Side-chain requirements of a minibinder for bacterial peptide deformylase

The binder covered a surface of loops, strands and helices on bacterial peptide deformylase, where exposed acidic side chains lay alongside hydrophobic patches and accessible backbone groups. All structures and binding outcomes described here were computed rather than measured.

Target sequence: MLRPILIHPDPRLKKLCDPVTGITDEIRMLADDMLETMYDAPGVGLAAPQVGVMKRLLVMDCVKEGTPEPLVLINPQVTWSSEDLSSYEEGCLSIPDQYAEVKRPASVIVRWTGLDGAEEERSFEGLWATCVQHEIDHLDGKLFIDYLGPLKRQMITRKMEKLKRERARTV

Starting binder, 71 residues: RLVVIVAEEYAEEVERYLKIKVYDKLKPGFARRLPDGRYRFSVWPKNEEERAAILEELRRRYGAEEVRLQF

In silico complex, binder last:
């Protein structure tokens, strides 16, 4: 089932998400809905707070060609970050049509719980590294625009406020 | 991953073309009608060469617009 994606500004996008304490049928349904919502948007990542669920769960698939590789990360934790930084022009499904350069560690190791309850650990690089860090930031109430100067962040926020007003009028 | 938008008038032709090119790898959200009447298609070409060829053909024949993916 598709879930509505919250648009910045929204107080739920700024909250610290709670750990997932059990892999219930509700959590499995959330993960499936988030994958469907991510692919439909279309995007390469999505965090639970973006669909209004304040849980530490994210989904991603950064495959460019070949077979899709959907990942579901429950309670993800960055356990290592490279000293080397990478710059990427990031966008966000909760901040439509806005892009800005953000610098992040070029490589990370992330540990998480899978849907089967298994503990997973993986080294991410390239687009995968940027994406997983972007989505984990959502779980901590951080948006990519928080890395920008205050004038740029404010300009983007005003554009989003205008967009939300326009969408409210066209129902 | 390749995501494109085409005008409604080309949607059936594009759908048939993509089904032939990626016929055994169609995924959820392969084809979607947008609120403005245009159609969006999402496929996974097998490699970058195939991706580039499909995108160029769709641009040339149907004026397809590539969609930029976001996080």
């Amino acid at each position: 089932m598709l879930r509505p994606i919250l648009i910045h500004p929204d107080p739920r996008l700024k909250k610290l998400c709670d750990p997932v304490t059990g892999i219930t049928d509700e959590i499995r349904m959330l993960a499936d809905d988030m994958l469907e919502t991510m692919y439909d948007a279309p995007g390469v990542g999505l965090a639970a707070p973006q669909v209004g669920v304040m849980k530490r769960l994210l989904v991603m698939d950064c495959v460019k060609e070949g077979t899709p590789e959907p990942l579901v990360l429950i309670n993800p934790q960055v356990t290592w970050s490279s000293e080397d930084l990478s710059s990427y022009e990031e966008g966000c499904l909760s901040i439509p049509d806005q892009y800005a350069e953000v610098k992040r560690p070029a490589s990370v190791i992330v540990r998480w719980t899978g849907l089967d309850g298994a503990e997973e650990e993986r080294s991410f690089e390239g687009l995968w590294a940027t994406c997983v860090q972007h989505e984990i930031d959502h779980l901590d109430g951080k948006l990519f625009i928080d890395y920008l100067g205050p004038l740029k962040r404010q300009m983007i926020t005003r554009k989003m406020e205008k967009l939300k007003r326009e969408r409210a009028r066209t129902v | 991953r390749l995501v494109v938008i085409v005008a409604e008038e080309y949607a059936e032709e594009v759908e048939r073309y993509l089904k032939i090119k990626v016929y055994d790898k169609l995924k959820p959200g392969f084809a979607r009608r947008l609120p403005d009447g245009r159609y969006r298609f999402s496929v996974w070409p097998k490699n970058e060469e195939e991706r580039a060829a499909i995108l160029e053909e769709l641009r040339r024949r149907y004026g397809a617009e590539e969609v930029r993916l976001q996080f």

Each candidate was made by swapping residues in the parent, the best design up to that point.

(1) The first candidate had glutamate in place of Arg59, which made no lasting target contact, and proline in place of Gln70, a loop residue lying against the target's Gly91, Cys92, Leu93 and Tyr99. It was predicted to bind more avidly than the starting design and became the parent. Pro70 kept a backbone hydrogen bond to target Val44 but gave up one to Cys92, along with the Tyr99 contact. Proline may have compensated by stiffening the binder's tail, although the swaps were not separated.

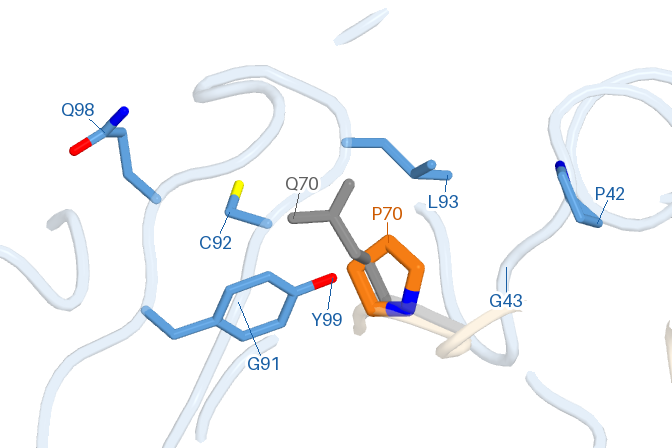
Proline (new side chain, orange) in place of Gln70 (old, gray), with target residues including Gly91, Cys92, Leu93 and Tyr99 in blue. Only one of the repeated predictions is pictured each time, with dashes for its possible hydrogen bonds; the text goes by what most predictions agree on, which may be fewer bonds.

(2) Arginine in place of Trp44 accompanied glutamine in place of Phe71. Trp44 had touched target Tyr39 and Pro68, while the terminal Phe71 had occupied a pocket of target Val44, Tyr88, Glu90, Leu127, Thr130, Cys131 and His134. The pair greatly worsened predicted binding and was discarded. No reliable bound arrangement emerged, plausibly because polar side chains could not reproduce the aromatic packing.

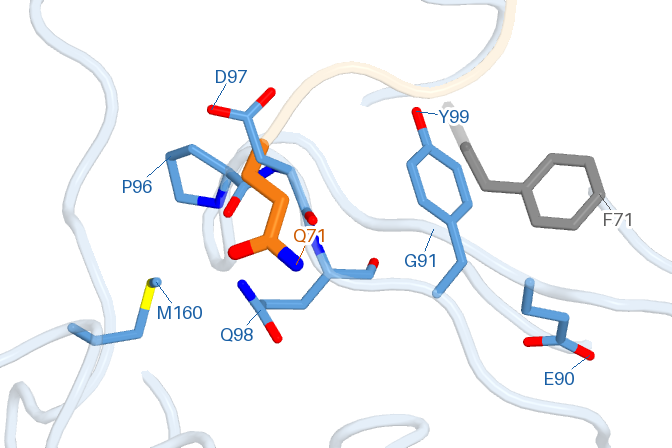
Glutamine in place of Phe71, overlaid on the parent's pose, with target Glu90, Gly91 and Tyr99.

(3) This candidate carried aspartate in place of Glu48, a helix residue that grazed target Glu65, and glutamine in place of Pro70, which rested on target Gly91, Cys92 and Leu93. In the model it looked like a worse binder than the parent and was dropped. Gln70 regained its former contacts, while Asp48 sat near the like-charged Glu65. Repulsion, a looser tail or both could have been responsible.

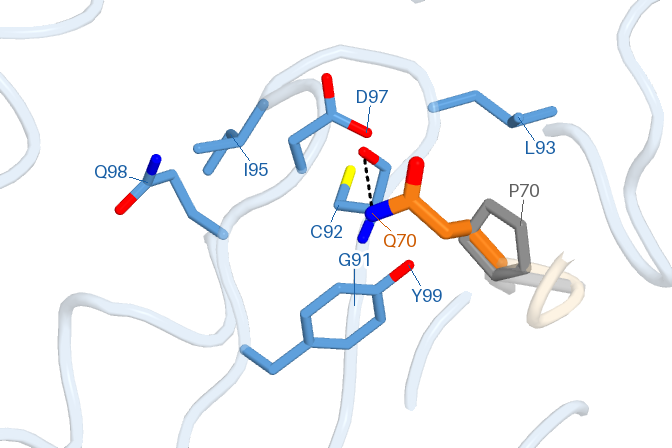
Glutamine in place of Pro70, beside target Cys92, Leu93 and Tyr99.

(4) Isoleucine in place of Arg51, which brushed target Lys64 and Glu65 from a helix, was paired with arginine in place of the pocket residue Phe71. The swaps severely compromised predicted affinity, and the parent stood. The complex could not be modelled with confidence; the cost of burying a charge in a largely hydrophobic pocket offered one explanation.

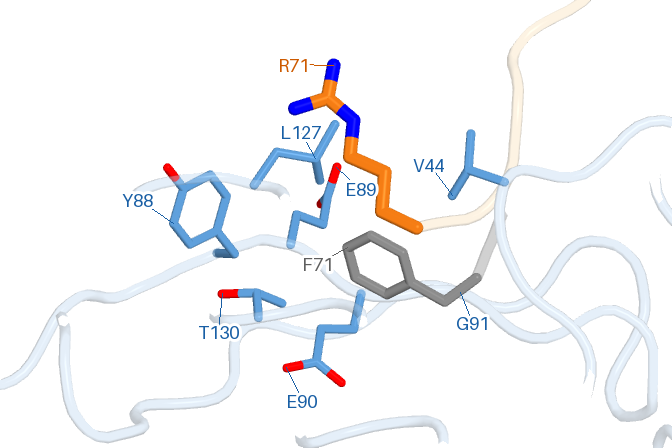
Arginine in place of Phe71, with target Val44, Tyr88 and Leu127.

(5) Tyrosine in place of Arg1 came with alanine in place of Lys25, then without a steady contact. Arg1 had packed against target Tyr39 and hydrogen-bonded to the backbone of Tyr39, Gly43, Val63 and Lys64. Predicted binding was sharply down against the parent, which was kept. Tyr1 lacked the bonds to Gly43 and Val63, suggesting that arginine's reach and multiple hydrogen-bond donors suited these loops better.

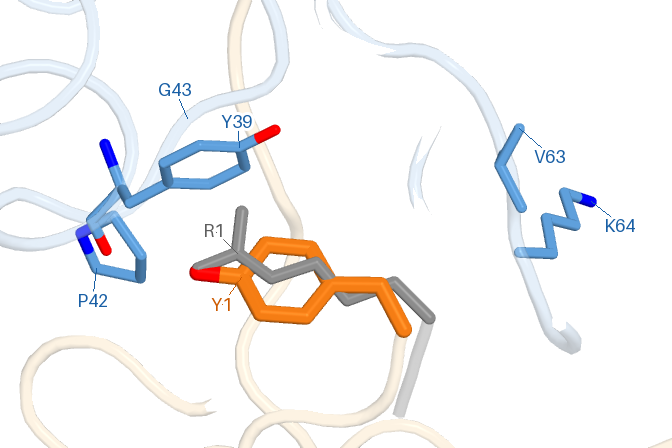
Tyrosine in place of Arg1, near target Tyr39, Gly43 and Val63.

(6) Asparagine stood in place of Arg32, and leucine in place of both Arg40 and Trp44. The two strand arginines had engaged target Asp40, by a salt bridge and a bond to its backbone respectively, and Trp44 had touched target Tyr39 and Pro68. The candidate was predicted to perform on par with the parent and was not adopted. Asn32 only grazed Asp40, and binder Arg68 lost its salt bridge to target Glu89. Packing by Leu40 on target Pro42, and by Leu44 on Glu65, Gly66 and Pro68, may have offset the losses, together with new hydrogen bonds elsewhere.

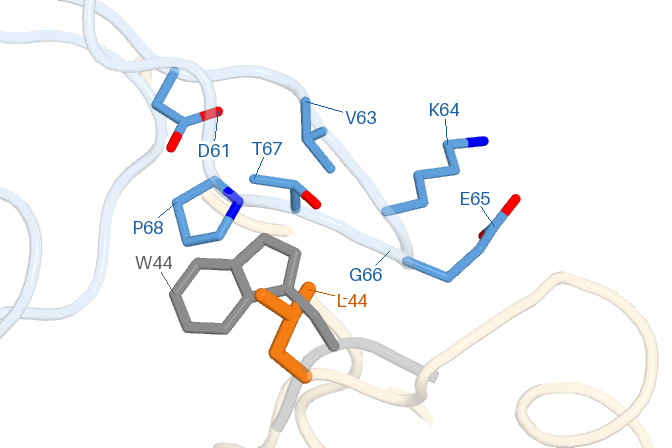
Leucine in place of Trp44, beside target Glu65, Gly66 and Pro68.

(7) Tryptophan in place of Arg1, the partner of target Tyr39 and Gly43, was combined with aspartate in place of Pro45, whose backbone bonded to target Gly66. This binder was expected to bind far less avidly than the parent and was set aside. It found no dependable placement. Lost arginine hydrogen bonds, or an added acid near target Glu65, might have contributed.

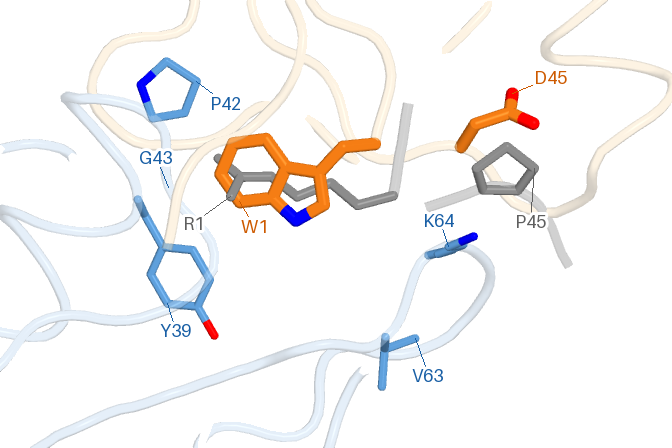
Tryptophan in place of Arg1 and aspartate in place of Pro45, with target Tyr39, Gly43 and Lys64.

(8) Tyrosine in place of Arg32, the salt-bridge partner of target Asp40, joined tryptophan in place of Phe71 in the pocket. Together they worsened computed binding, leaving the parent unchanged. Tyr32 made no persistent contact, and Trp71 stayed in the pocket but lost target Cys131. Since candidate 6 had tolerated losing Arg32, a poorer fit of the larger ring seemed the likelier cause.

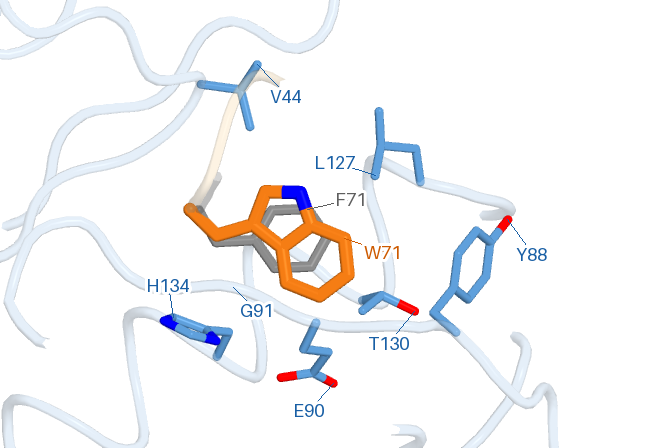
Tryptophan in place of Phe71, among target Val44, Tyr88, Leu127 and His134.

(9) Glutamate in place of Pro70 and asparagine in place of Phe71 altered the residues that lay along target Gly91 to Leu93 and filled the pocket. The modelled candidate looked like a much worse binder than the parent and was rejected. Asn71 packed against target His134 alone, and Glu70, though hydrogen-bonded to target Tyr99, approached the acidic Asp97. An underfilled pocket and charge repulsion were both plausible penalties.

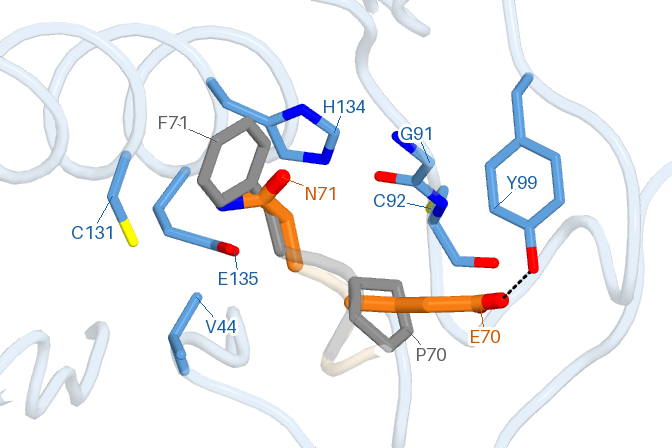
Glutamate in place of Pro70 and asparagine in place of Phe71, with target Val44, Tyr99 and His134.

(10) Alanine in place of Arg51 and glutamine in place of Pro70 accompanied proline in place of Arg68. Arg51 had skimmed target Lys64 and Glu65, Pro70 had covered Gly91 to Leu93, and Arg68 had held Glu89 by a salt bridge and a bond to its backbone. The swaps heavily compromised predicted affinity and were not kept. Ala51 made no stable contact, Gln70 again reached target Tyr99, and Pro68 merely grazed it. Releasing Glu89 probably compounded the loss of Pro70, though candidate 6 had absorbed the loss of those same Glu89 bonds.

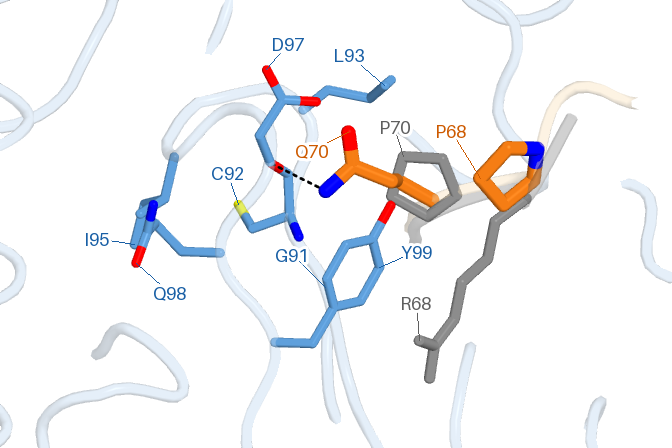
Glutamine in place of Pro70 and proline in place of Arg68, near target Cys92, Leu93 and Tyr99.

(11) One binder loop received valine in place of Leu26, proline in place of Lys27 and lysine in place of Pro28. Only Lys27 had reached the target, lightly, at Pro68. Predicted binding was up, and this candidate became the parent. None of the new residues touched the target consistently, so the contacts did not explain the gain.

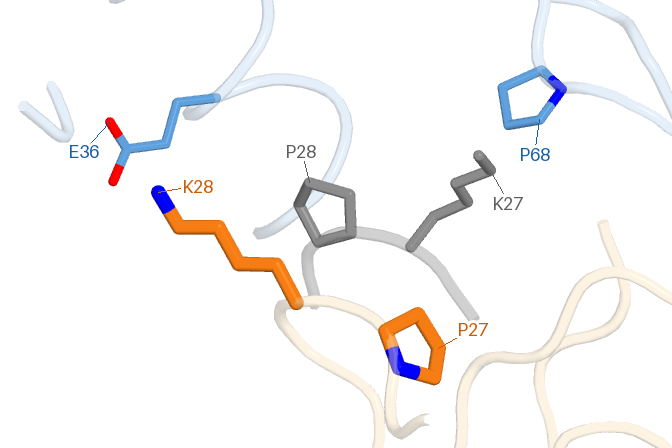
Proline in place of Lys27 and lysine in place of Pro28, with target Glu36 and Pro68.

(12) Lysine in place of Pro45, the backbone partner of target Gly66, came with methionine in place of Leu69, which lay against target Pro42, Gly43 and Val44. The candidate was predicted to perform far worse than the parent and was discarded. Lys45 preserved the backbone bond, but Met69 lost Val44, and binder Arg1 lost its bond to target Val63. Branched leucine may have fitted the patch better, or proline may have braced its loop.

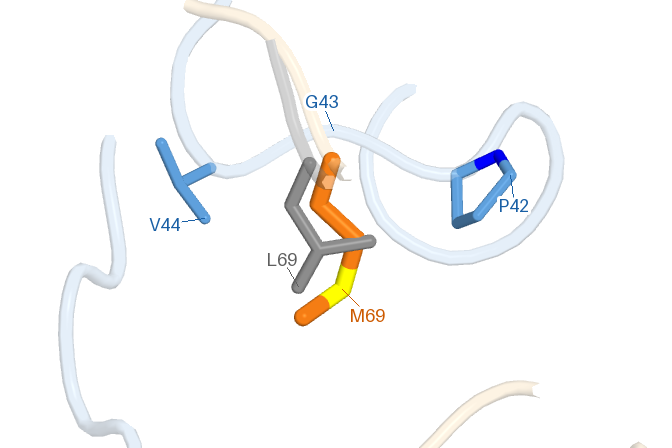
Methionine in place of Leu69, beside target Pro42, Gly43 and Val44.

(13) Glutamate in place of Ile5, in a strand, and proline in place of Ala31, in a loop, changed residues with no sustained target contact. The resulting binder was expected to bind more avidly than the parent and succeeded it. Neither new residue engaged the target, but binder Lys25, Pro27 and Lys28 now met target Pro68, Tyr39 and Glu36, respectively. Pro31 may have settled that loop against the surface, though Glu5 could also have contributed.

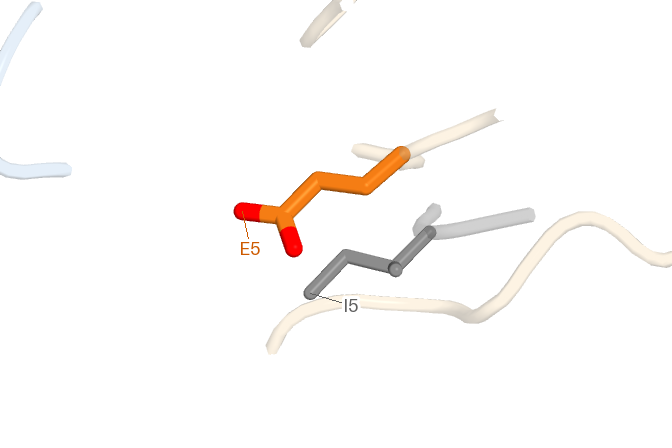
Glutamate in place of Ile5, with no target residue near enough to be drawn.

(14) This candidate had lysine in place of Arg1, leucine in place of Lys46 and tryptophan in place of Phe71. Arg1 had bonded to the target's loop backbones, Lys46 had brushed its Glu65 and Gly66, and Phe71 had filled its pocket. The combination greatly worsened modelled binding, and the parent remained. No trustworthy pose resulted, consistent with the earlier setbacks when either terminal residue was replaced.

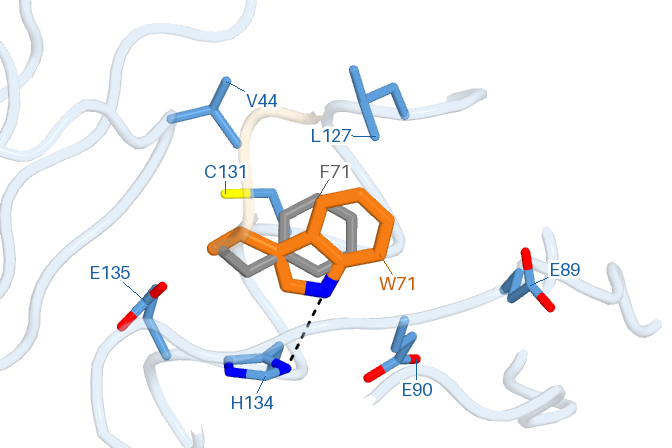
Tryptophan in place of Phe71, with target Val44, Leu127, Cys131 and His134.

(15) Tyrosine in place of Lys28 and phenylalanine in place of Arg32 replaced the salt-bridge partners of target Glu36 and Asp40. In the prediction this looked like a far worse binder than the parent, which was retained. Tyr28 lay against target Tyr39, Phe32 scarcely reached Asp40, and binder Lys25 and Phe30 lost their contacts. Removing both charges probably loosened the loop from this acidic helix.

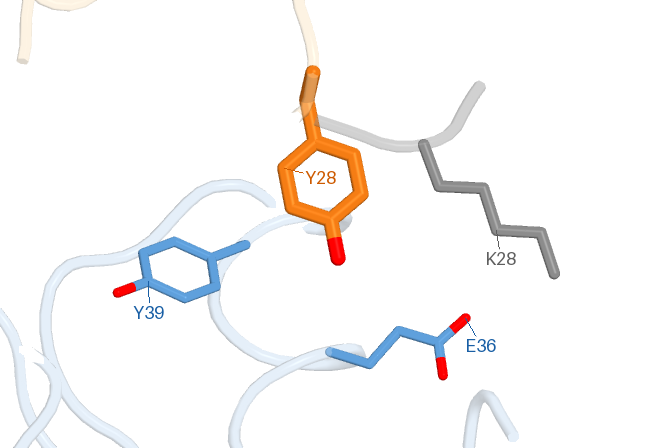
Tyrosine in place of Lys28, with the parent overlaid on the new pose, near target Glu36 and Tyr39.

Candidate 13 was the best design overall, with a confidently modelled interface and far better predicted binding than the start. It carried Glu5, Val26, Pro27, Lys28, Pro31, Glu59 and Pro70.

Final sequence: RLVVEVAEEYAEEVERYLKIKVYDKVPKGFPRRLPDGRYRFSVWPKNEEERAAILEELERRYGAEEVRLPF

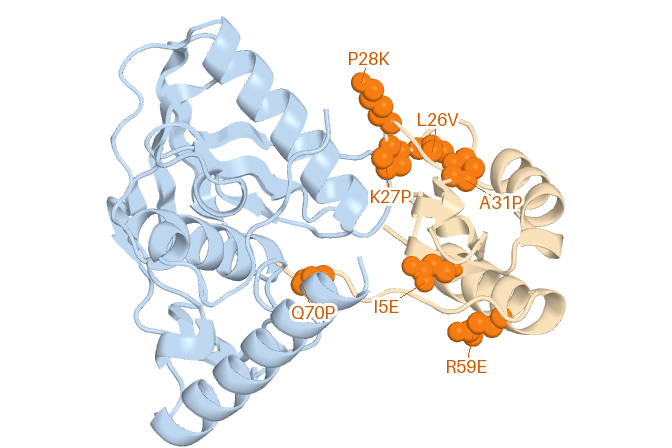
The final complex, with the target pale blue, the binder pale orange and side chains that differ from the start as orange spheres.

Because no swap was tested alone, preferences at single positions remained inferences. The predictions favored a binder held at both ends, with Arg1 bonding to the target's loop backbones and Phe71 filling the hydrophobic pocket. In the tail they favored a rigid Pro70, a branched Leu69 against target Pro42 and Val44, and a cationic Arg68 facing Glu89. Proline-containing loops and positive charge opposite target Glu36 and Asp40 also appeared useful, although binder positions 32, 40 and 44 tolerated one joint replacement. The changes to avoid were polar, charged or larger residues at position 71, substitutes for Arg1, an acid near target Asp97, and aromatic rings in place of both Lys28 and Arg32.